The target is a YHS domain-containing protein from Actinomycetes.

Target sequence: MAHEHNHDHGHEHAHGGHSHTPAAAPGEELAQCPVMPGSMAVKAEAEAAGLVREYEGTTYYLCCDACAPMFDADPAQYVGA

Starting antibody Fv, with each chain numbered sequentially: VH: QVQLQQSGAELMKPGASVKISCKATGYTSTSDFIEWVKQRPGHGLEWIGEILLARGLTHYNEKFKGKATFTADKSSNTAYMQLSSLTSEDSAVYYCARTDYEDETGEFYWGQGTSVTVSS VL: DIKMTQSPSSMYASLGERVTITCKASQDIYNFLNWFQQKPGKSPKTLIYRTSNLADGVPSRFSGSGSGQDYSLTISSLEYEDMGIYYCLQDFRAPFTFGSGTKLEIK

Structure prediction before any mutation:
């Protein structure tokens, strides 16, 4: 992956990554949805649509409106391994 | 290497239900989804939905809600898809495929397919 | 839902010809685009994942490219064994959706 100092957040690609929400994501622009981890959220899109959540010090980005009530009802179910 | 083995072909009557199995062998992980895909002649490929094998978490294509139901047996690494209230429109080859949402490749590994034929 | 418009639906090509098949997504899919080959009576086989990565065992004459909404599969020099049906699939966001397929035949 290429890097840009102000637009790319470095080389946070998932090359052999150990922790994992964004292991499959191509960089800072995307995040895996905790409700549907096979789907990607666009961070800017989620921010604009009110689909960002804070839980236990971690920020989560939801991929769609349908995911929000599911996450809100029981975040612990979706943030665990 | 991961391998997927699906249950055999099914000949069914309208109105019945059928349950198709998909067993994963070889290397597996807790982030494995089993994807279910329908193929009818002239209709291409349709994603039915997925189940996270380790936790039983399911996501369905809205088109197939009420038609397909996914379950999993974690101890045997086997996913199941039940199709209910069968009609001729359900006659198809059904595939399972393994994906791993933590694997940066995201590659699909396909089962061999299960033919379901619905006739009177 | 993200719609995938695949073209052409079928084509004839000569041995050694360069072949290109395209898929257009209804929105940006951020390179989450896969190409599969399916031969009669067989399950799909992954050719390309993440737009441009060649799956293990796939000949190097296959390549993928694209970004945003526009993606292509290219066979640099067609071989007889390449006959079959080709599908694209976006796995960016559920429901995952396939292109309608391209039947490739040797003339």

All structures and binding outcomes described here are computed predictions, not measurements.

## Trial 1

What happens with heavy-chain H59F + light-chain R50V, in CDR-H2 and CDR-L2?

Prediction: The variant ranks worse than the starting design, which remains the parent sequence. Heavy-chain H59 hydrogen-bonds to the backbone of target V35 and rests against M36, while light-chain R50 only grazes target A24. Phenylalanine cannot make histidine's side-chain hydrogen bond, a plausible cost. However, the variant cannot be placed reliably on the target, and neither substitution is tested alone.

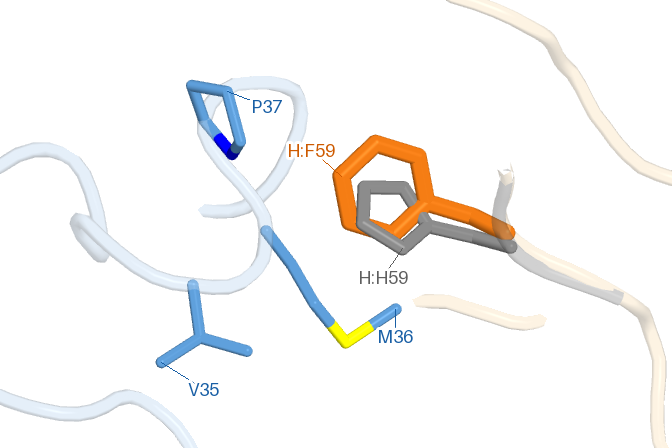
Heavy-chain H59F is overlaid on the parent pose near target V35, M36 and P37, with the old side chain gray, the new one orange and target residues blue. Only one of the repeated predictions is pictured each time, with dashes for its possible hydrogen bonds; some don't hold up in repeat predictions, and the text doesn't count them.

## Trial 2

How does light-chain Y30L + D91T, in CDR-L1 and CDR-L3, compare?

Prediction: It is inferior by the score and is dropped. Light-chain Y30 lies against target E29, L30 and V42 and hydrogen-bonds to E29, whereas light-chain D91 scarcely reaches target G38. Leucine is hydrophobic but lacks tyrosine's flat ring and hydroxyl, which may both be useful on this partly charged patch. The variant's own binding geometry is uncertain.

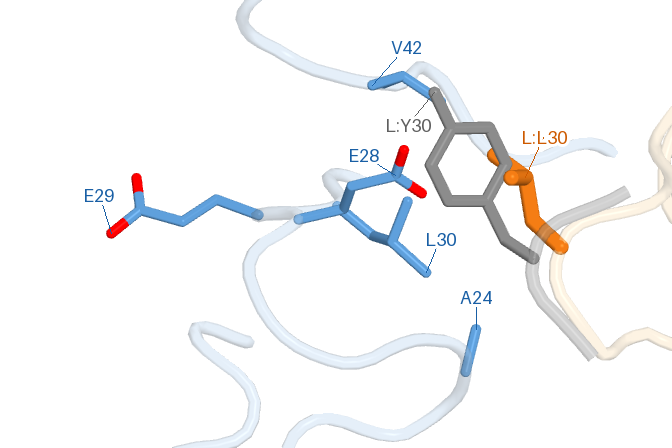
Light-chain Y30L is shown with target E29, L30 and V42.

## Trial 3

What does light-chain R93M do in CDR-L3?

Prediction: This single substitution ranks worse, so arginine stays. Light-chain R93 forms a salt bridge with target E45 and a hydrogen bond to the backbone of target M40. Methionine offers a long, flexible side chain without the charge or hydrogen-bond donors. No dependable pose emerges, but losing that polar chemistry is a likely explanation.

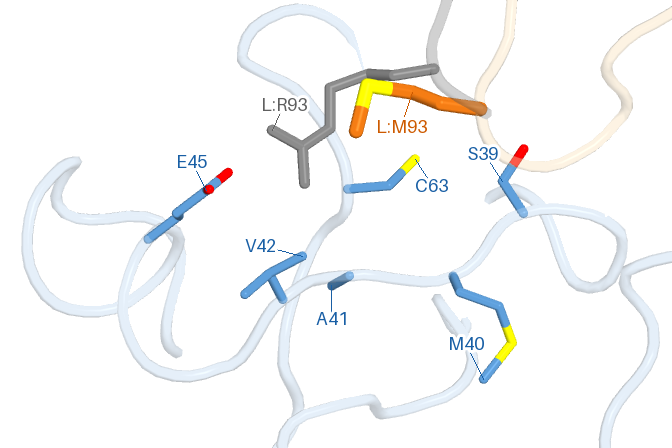
Light-chain R93M is shown with target M40, E45 and C63.

## Trial 4

Where does light-chain Y30A + F92W, in CDR-L1 and CDR-L3, land?

Prediction: It ranks worse than the parent sequence and is set aside. Light-chain Y30 and F92 both touch target L30, and F92 also lies against target M40, bonding to it backbone to backbone. Alanine strips away one ring while tryptophan enlarges the other. Either a gap or crowding could hurt, and without a reliable pose the two cannot be distinguished.

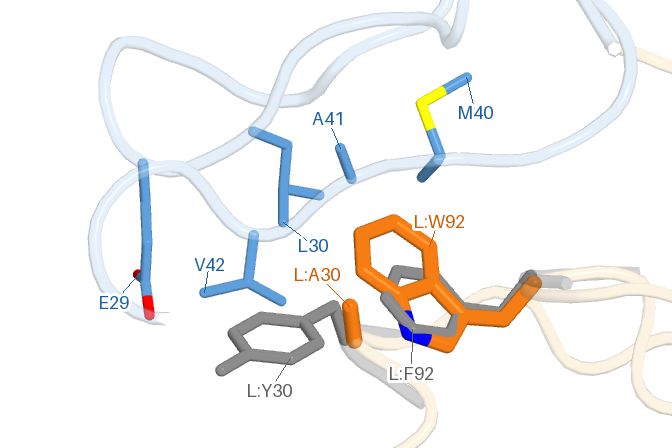
Light-chain Y30A + F92W is overlaid on the parent pose near target E29, L30, M40 and V42.

## Trial 5

What follows from heavy-chain L57R + light-chain F96D, in CDR-H2 and CDR-L3?

Prediction: The pair is inferior by the score and is not kept. Heavy-chain L57 brushes target V35 and Y78, and light-chain F96 covers target G38. Both substitutions put a charge in place of a hydrophobic group. Burying aspartate against glycine, which has no side chain to pair with it, could be costly, though the variant's placement is too uncertain to confirm this.

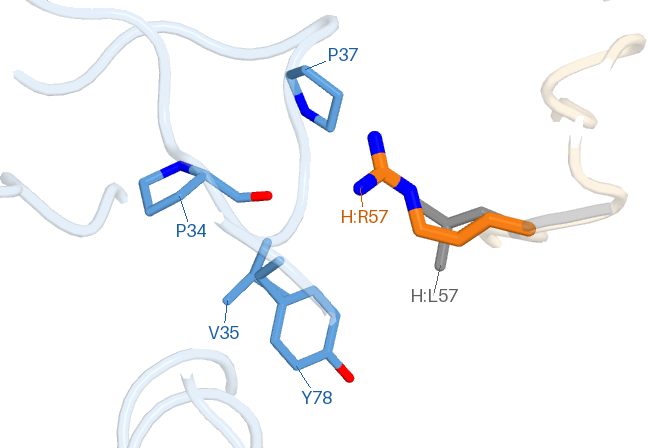
Heavy-chain L57R is overlaid on the parent pose near target V35, P37 and Y78.

## Trial 6

How does heavy-chain R55F + E102L, in CDR-H2 and CDR-H3, fare?

Prediction: It ranks worse, leaving the parent sequence unchanged. Heavy-chain R55 just reaches target A81, and heavy-chain E102 rests on target H20. Two charged side chains become hydrophobic, which generally helps only if they find a surface to bury against. The variant has no trustworthy pose, and the modest original contacts do not explain the decline.

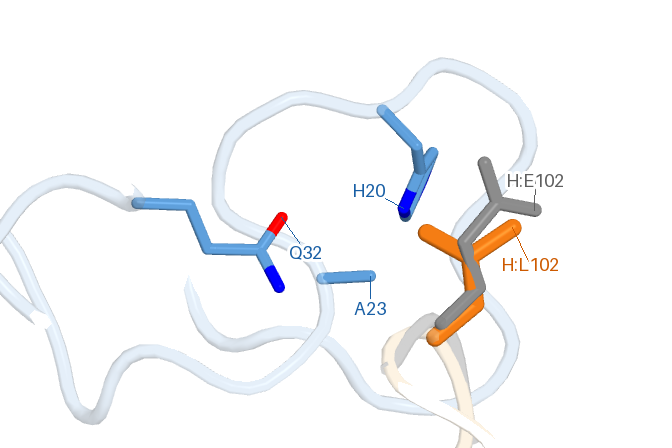
Heavy-chain E102L is overlaid on the parent pose near target H20, A23 and Q32.

## Trial 7

What is the effect of heavy-chain E102T + light-chain Y30R, in CDR-H3 and CDR-L1?

Prediction: By the score, this variant is inferior, and it is discarded. Threonine shortens the heavy-chain residue that meets target H20. Arginine at light-chain 30 might pair with target E29, but it gives up the ring covering L30 and V42. No convincing pose supports such a salt bridge, and either substitution could be responsible.

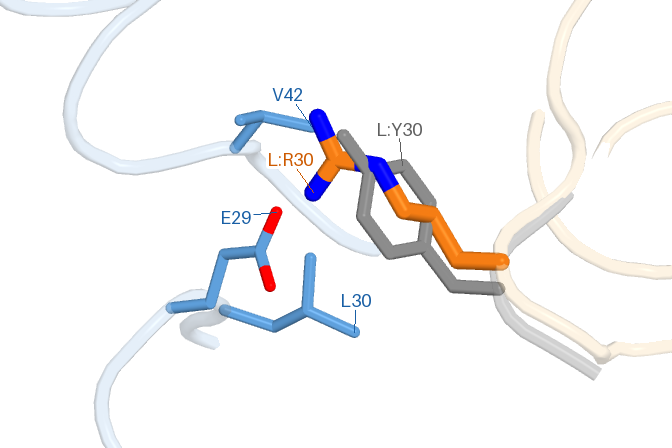
Light-chain Y30R is overlaid on the parent pose near target E29, L30 and V42.

## Trial 8

What comes of heavy-chain Y101P + E104D, both in CDR-H3?

Prediction: The ranking is about the same, and the parent sequence stays. Heavy-chain Y101 packs against target P37 and bonds through its backbone to Q32, while proline holds no stable contact. Heavy-chain 104 skims the target's histidine-rich N-terminal stretch as either acid. The pose moves, and light-chain Y30 loses touch with target E29. These lost contacts apparently contribute little.

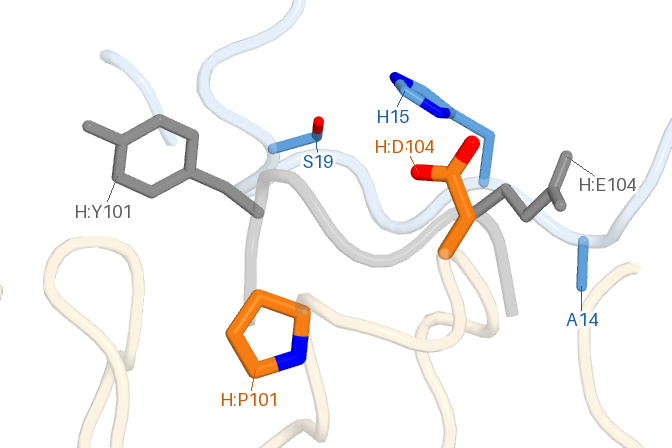
Heavy-chain Y101P + E104D is shown in the new pose with target A14, H15 and S19.

## Trial 9

How does the design respond to heavy-chain F33A + light-chain F32H, in CDR-H1 and CDR-L1?

Prediction: It is roughly level by the score and is not adopted. Heavy-chain 33 loses its contact with target P37, and light-chain 32 keeps target M40 but leaves P26. As the antibody shifts, heavy-chain L52, L57 and H59 gain packing against target P37, Q77 and V35, respectively. These new contacts may offset the loss of the phenyl rings.

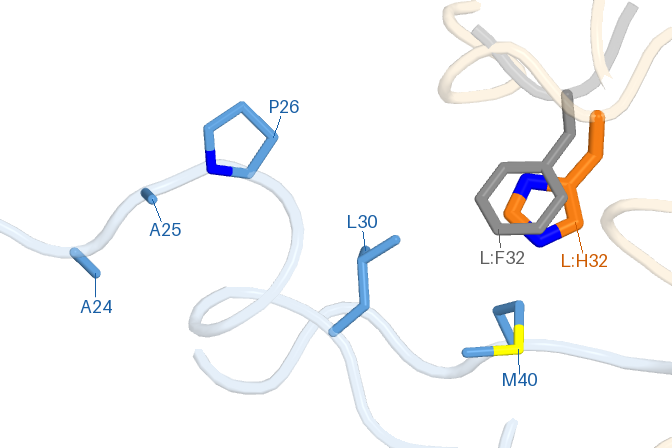
Light-chain F32H is shown with target P26, L30 and M40.

## Trial 10

What does heavy-chain Y101F change in CDR-H3?

Prediction: The ranking hardly moves, so tyrosine is retained. Phenylalanine still lies against target P37, but the backbone hydrogen bond to target Q32 disappears. Since the substitution removes only a side-chain hydroxyl, that loss probably reflects the accompanying shift in pose. Neither the hydroxyl nor the bond seems essential.

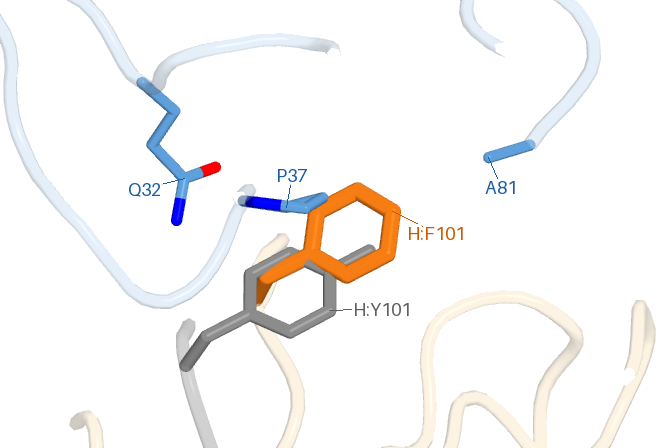
Heavy-chain Y101F is shown with target Q32, P37 and A81.

## Trial 11

And heavy-chain E104D on its own, in the same loop?

Prediction: It is comparable by the score and is not carried forward. The heavy-chain glutamate grazes target A14, H15, G16 and A23. In a shifted pose, the shorter aspartate sits near target D8, another negative charge. The absence of a clear penalty suggests that this probably flexible part of the target is only loosely engaged.

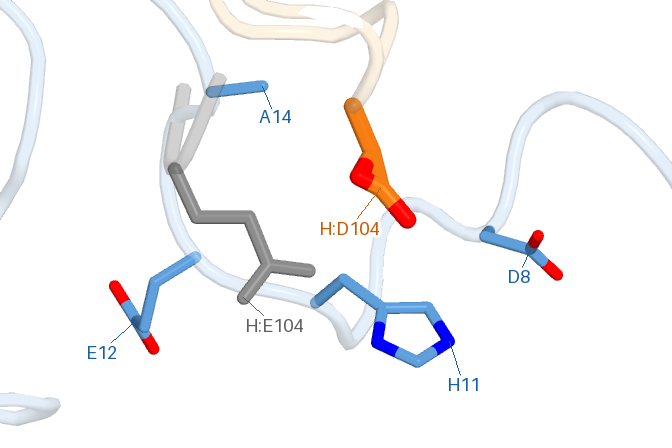
Heavy-chain E104D is shown in the new pose with target D8, H11, E12 and A14.

## Trial 12

What results from heavy-chain F33L + light-chain A94I, in CDR-H1 and CDR-L3?

Prediction: The variant ranks far better and becomes the parent sequence. Heavy-chain L33 preserves the contact with target P37. Light-chain I94 keeps alanine's backbone hydrogen bond to target S39 and adds packing against M36 and G38. With the pose adjusted, heavy-chain L57 meets target P37, heavy-chain Y101 packs against target Q32, and light-chain R93 rests on target S39.

Isoleucine plausibly fills space that alanine leaves empty, while leucine may let the target loop settle more snugly. The gain belongs to the pair, since neither is tested alone.

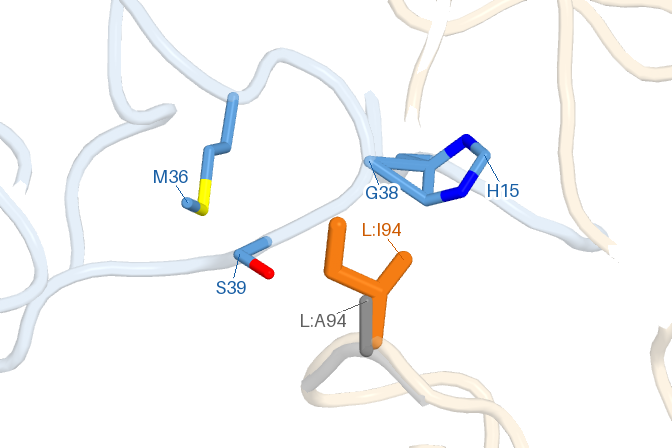
Light-chain A94I is shown in the new pose with target M36, G38 and S39.

## Trial 13

How does heavy-chain T105I + light-chain Y30R, in CDR-H3 and CDR-L1, perform on this background?

Prediction: It ranks far worse and is dropped. Heavy-chain T105 has no persistent target contact, while light-chain Y30 packs against target E29, L30 and V42. The variant cannot be positioned with confidence. Every replacement of Y30 so far accompanies a decline, which points to the value of tyrosine, although a second substitution is always present.

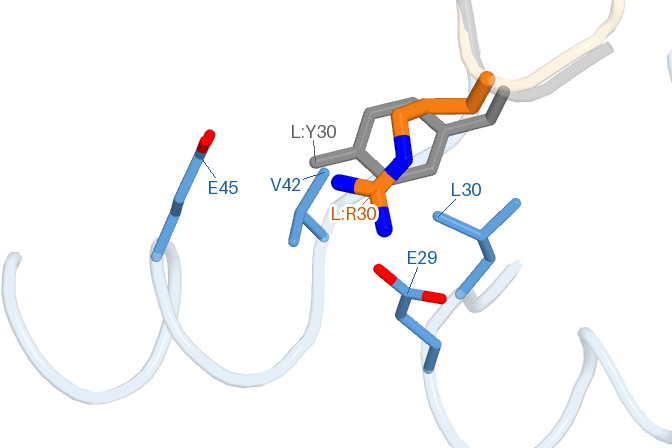
Light-chain Y30R is overlaid on the parent pose near target E29, L30, V42 and E45.

## Trial 14

What happens with light-chain F96W in CDR-L3?

Prediction: Tryptophan is superior by the score and joins the parent sequence. It covers target G38 as phenylalanine does and adds a hydrogen bond to that residue's backbone. The pose shifts, and heavy-chain R55 bonds to the backbone of target A76. Glycine leaves its backbone accessible, so a flat ring carrying an NH donor seems well suited here. This gain traces to a single substitution.

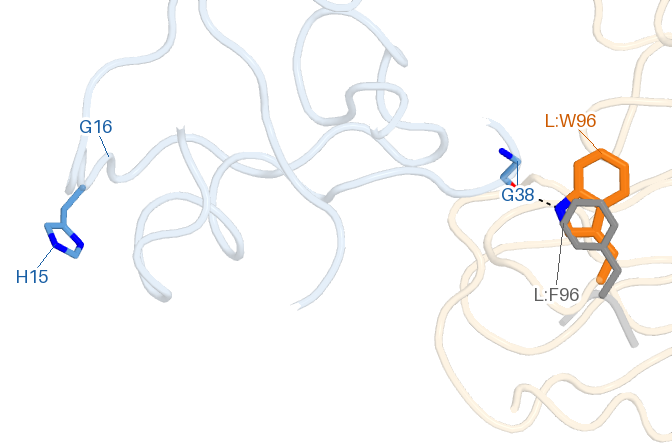
Light-chain F96W is shown with target H15, G16 and G38.

## Trial 15

How does light-chain I94F, in the same loop, compare?

Prediction: Phenylalanine ranks far worse, so isoleucine stays. The ring packs against target M36, G38 and S39, but the backbone hydrogen bond to S39 is gone. The antibody moves, separating heavy-chain L33 from target P37. Heavy-chain E50 and R55 also lose their bonds to the backbones of target G38 and A76. The site appears to accommodate isoleucine, while a bulkier ring may pry the loop away.

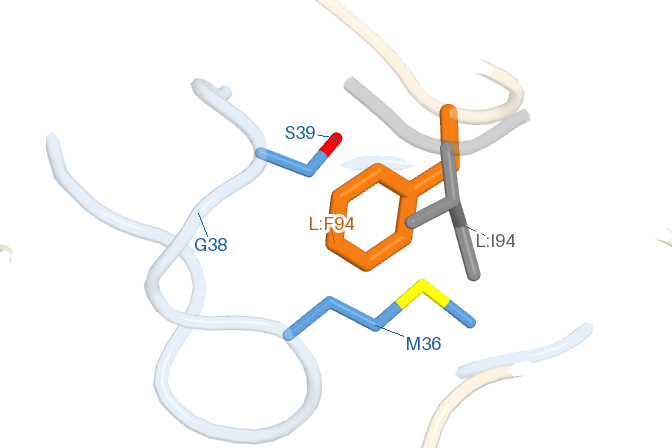
Light-chain I94F is shown with target M36, G38 and S39.

## Trial 16

What does heavy-chain L57N + light-chain F92L, in CDR-H2 and CDR-L3, bring?

Prediction: The pair is far inferior by the score and is discarded. Heavy-chain 57 trades packing on target P37 and Y78 for contact with M36 and a hydrogen bond to the V35 backbone. Light-chain L92 still touches target L30 and M40 but loses the backbone pairing with M40.

In the altered pose, heavy-chain E50, heavy-chain H59 and light-chain I94 gain contacts with target M36, C67 and C64, respectively. The same heavy-chain L33, E50 and R55 contacts lost in trial 15 vanish again, suggesting that the new ones are poor replacements. Either substitution could drive the rearrangement.

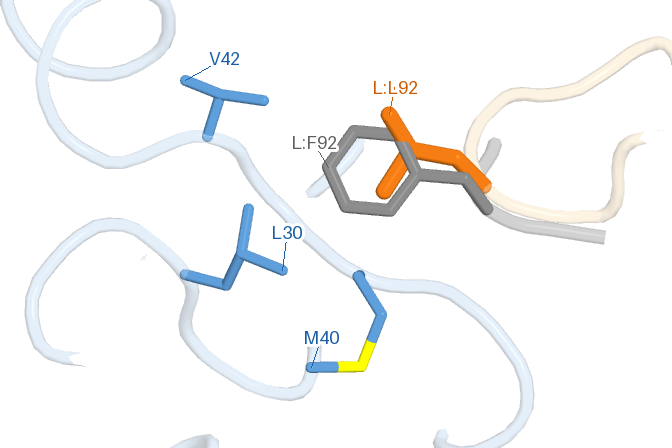
Light-chain F92L is shown in the new pose with target L30, M40 and V42.

## Trial 17

Where does light-chain F32I + D91N, in CDR-L1 and CDR-L3, stand?

Prediction: It ranks better, and both substitutions enter the parent sequence. Light-chain I32 keeps the contact with target L30 but releases M40. Light-chain N91, now uncharged, grazes target M40 as well as G38. The pose changes: light-chain Y30 hydrogen-bonds to target E45, light-chain F92 moves from target L30 to V42, and heavy-chain R55 switches from the backbone of target A76 to that of Y78.

The benefit may therefore be indirect, arising from how the neighbors settle. Removing a charge at the interface could also help, but the two substitutions cannot be credited separately.

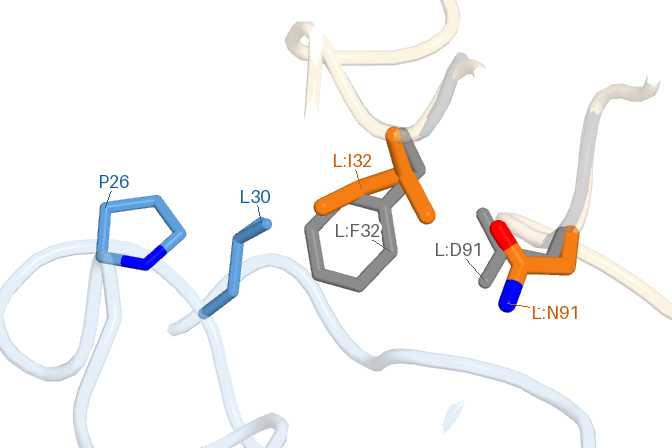
Light-chain F32I + D91N is shown in the new pose with target P26 and L30.

## Trial 18

What is the effect of heavy-chain T99V + Y101F, both in CDR-H3?

Prediction: The variant ranks about level with the parent sequence and is not adopted. Each substitution removes a hydroxyl. Neither heavy-chain T99 nor Y101 holds a stable target contact in the parent, and V99 makes none either. Heavy-chain F101 meets target Q32 in a shifted pose without evident benefit, consistent with the earlier tolerance at this position.

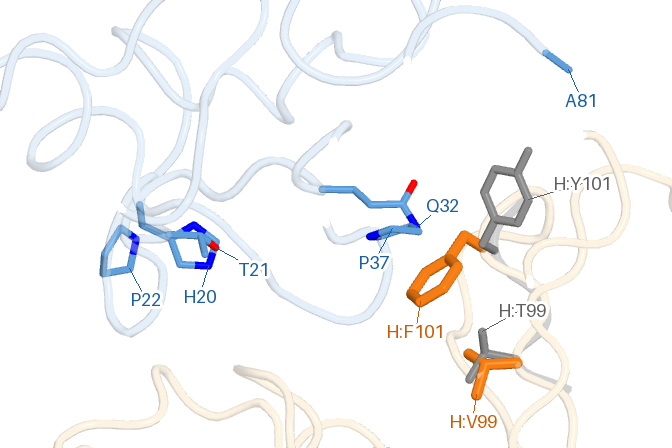
Heavy-chain T99V + Y101F is shown with target H20, Q32 and P37.

## The resulting design

The best design overall comes from trial 17 and carries heavy-chain F33L with light-chain F32I + D91N + A94I + F96W. It ranks far better than the starting design, and its interface is predicted with confidence.

Final sequence: VH: QVQLQQSGAELMKPGASVKISCKATGYTSTSDLIEWVKQRPGHGLEWIGEILLARGLTHYNEKFKGKATFTADKSSNTAYMQLSSLTSEDSAVYYCARTDYEDETGEFYWGQGTSVTVSS VL: DIKMTQSPSSMYASLGERVTITCKASQDIYNILNWFQQKPGKSPKTLIYRTSNLADGVPSRFSGSGSGQDYSLTISSLEYEDMGIYYCLQNFRIPWTFGSGTKLEIK

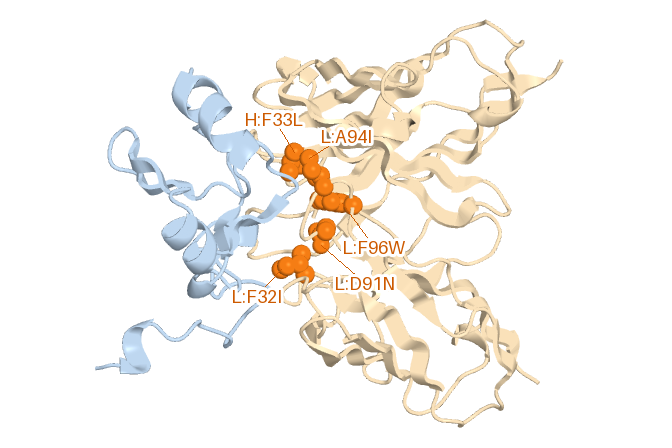
The final complex shows the target in pale blue and the binder in pale orange, with side chains that differ from the start as orange spheres.

## What the target wants

The predictions favor close hydrophobic packing and backbone hydrogen bonds along target V35 to M40. Light-chain 94 suits isoleucine against target M36 and G38, and light-chain 96 suits tryptophan, which both covers and bonds to G38. Heavy-chain L33 and L57 supply aliphatic surfaces for target P37. Polar heavy-chain E50, H59 and R55 reach the target backbone at G38, V35 and Q77/Y78, respectively.

Alongside this loop, the favored design covers target L30, M40 and V42 with light-chain Y30, I32 and F92. Y30 also hydrogen-bonds to target E45, and F92 pairs with the M40 backbone. Light-chain 93 prefers arginine to methionine, bonding to target M40 and resting against C63 in the final model.

The clearest substitutions to avoid are light-chain I94F and R93M. Paired trials also caution against replacing light-chain Y30 or F92, putting a charge at light-chain 96, or making heavy-chain 57 polar. Changes at heavy-chain 99, 101 and 104 make little predicted difference, so the fit around the target's V35 to M40 loop deserves priority.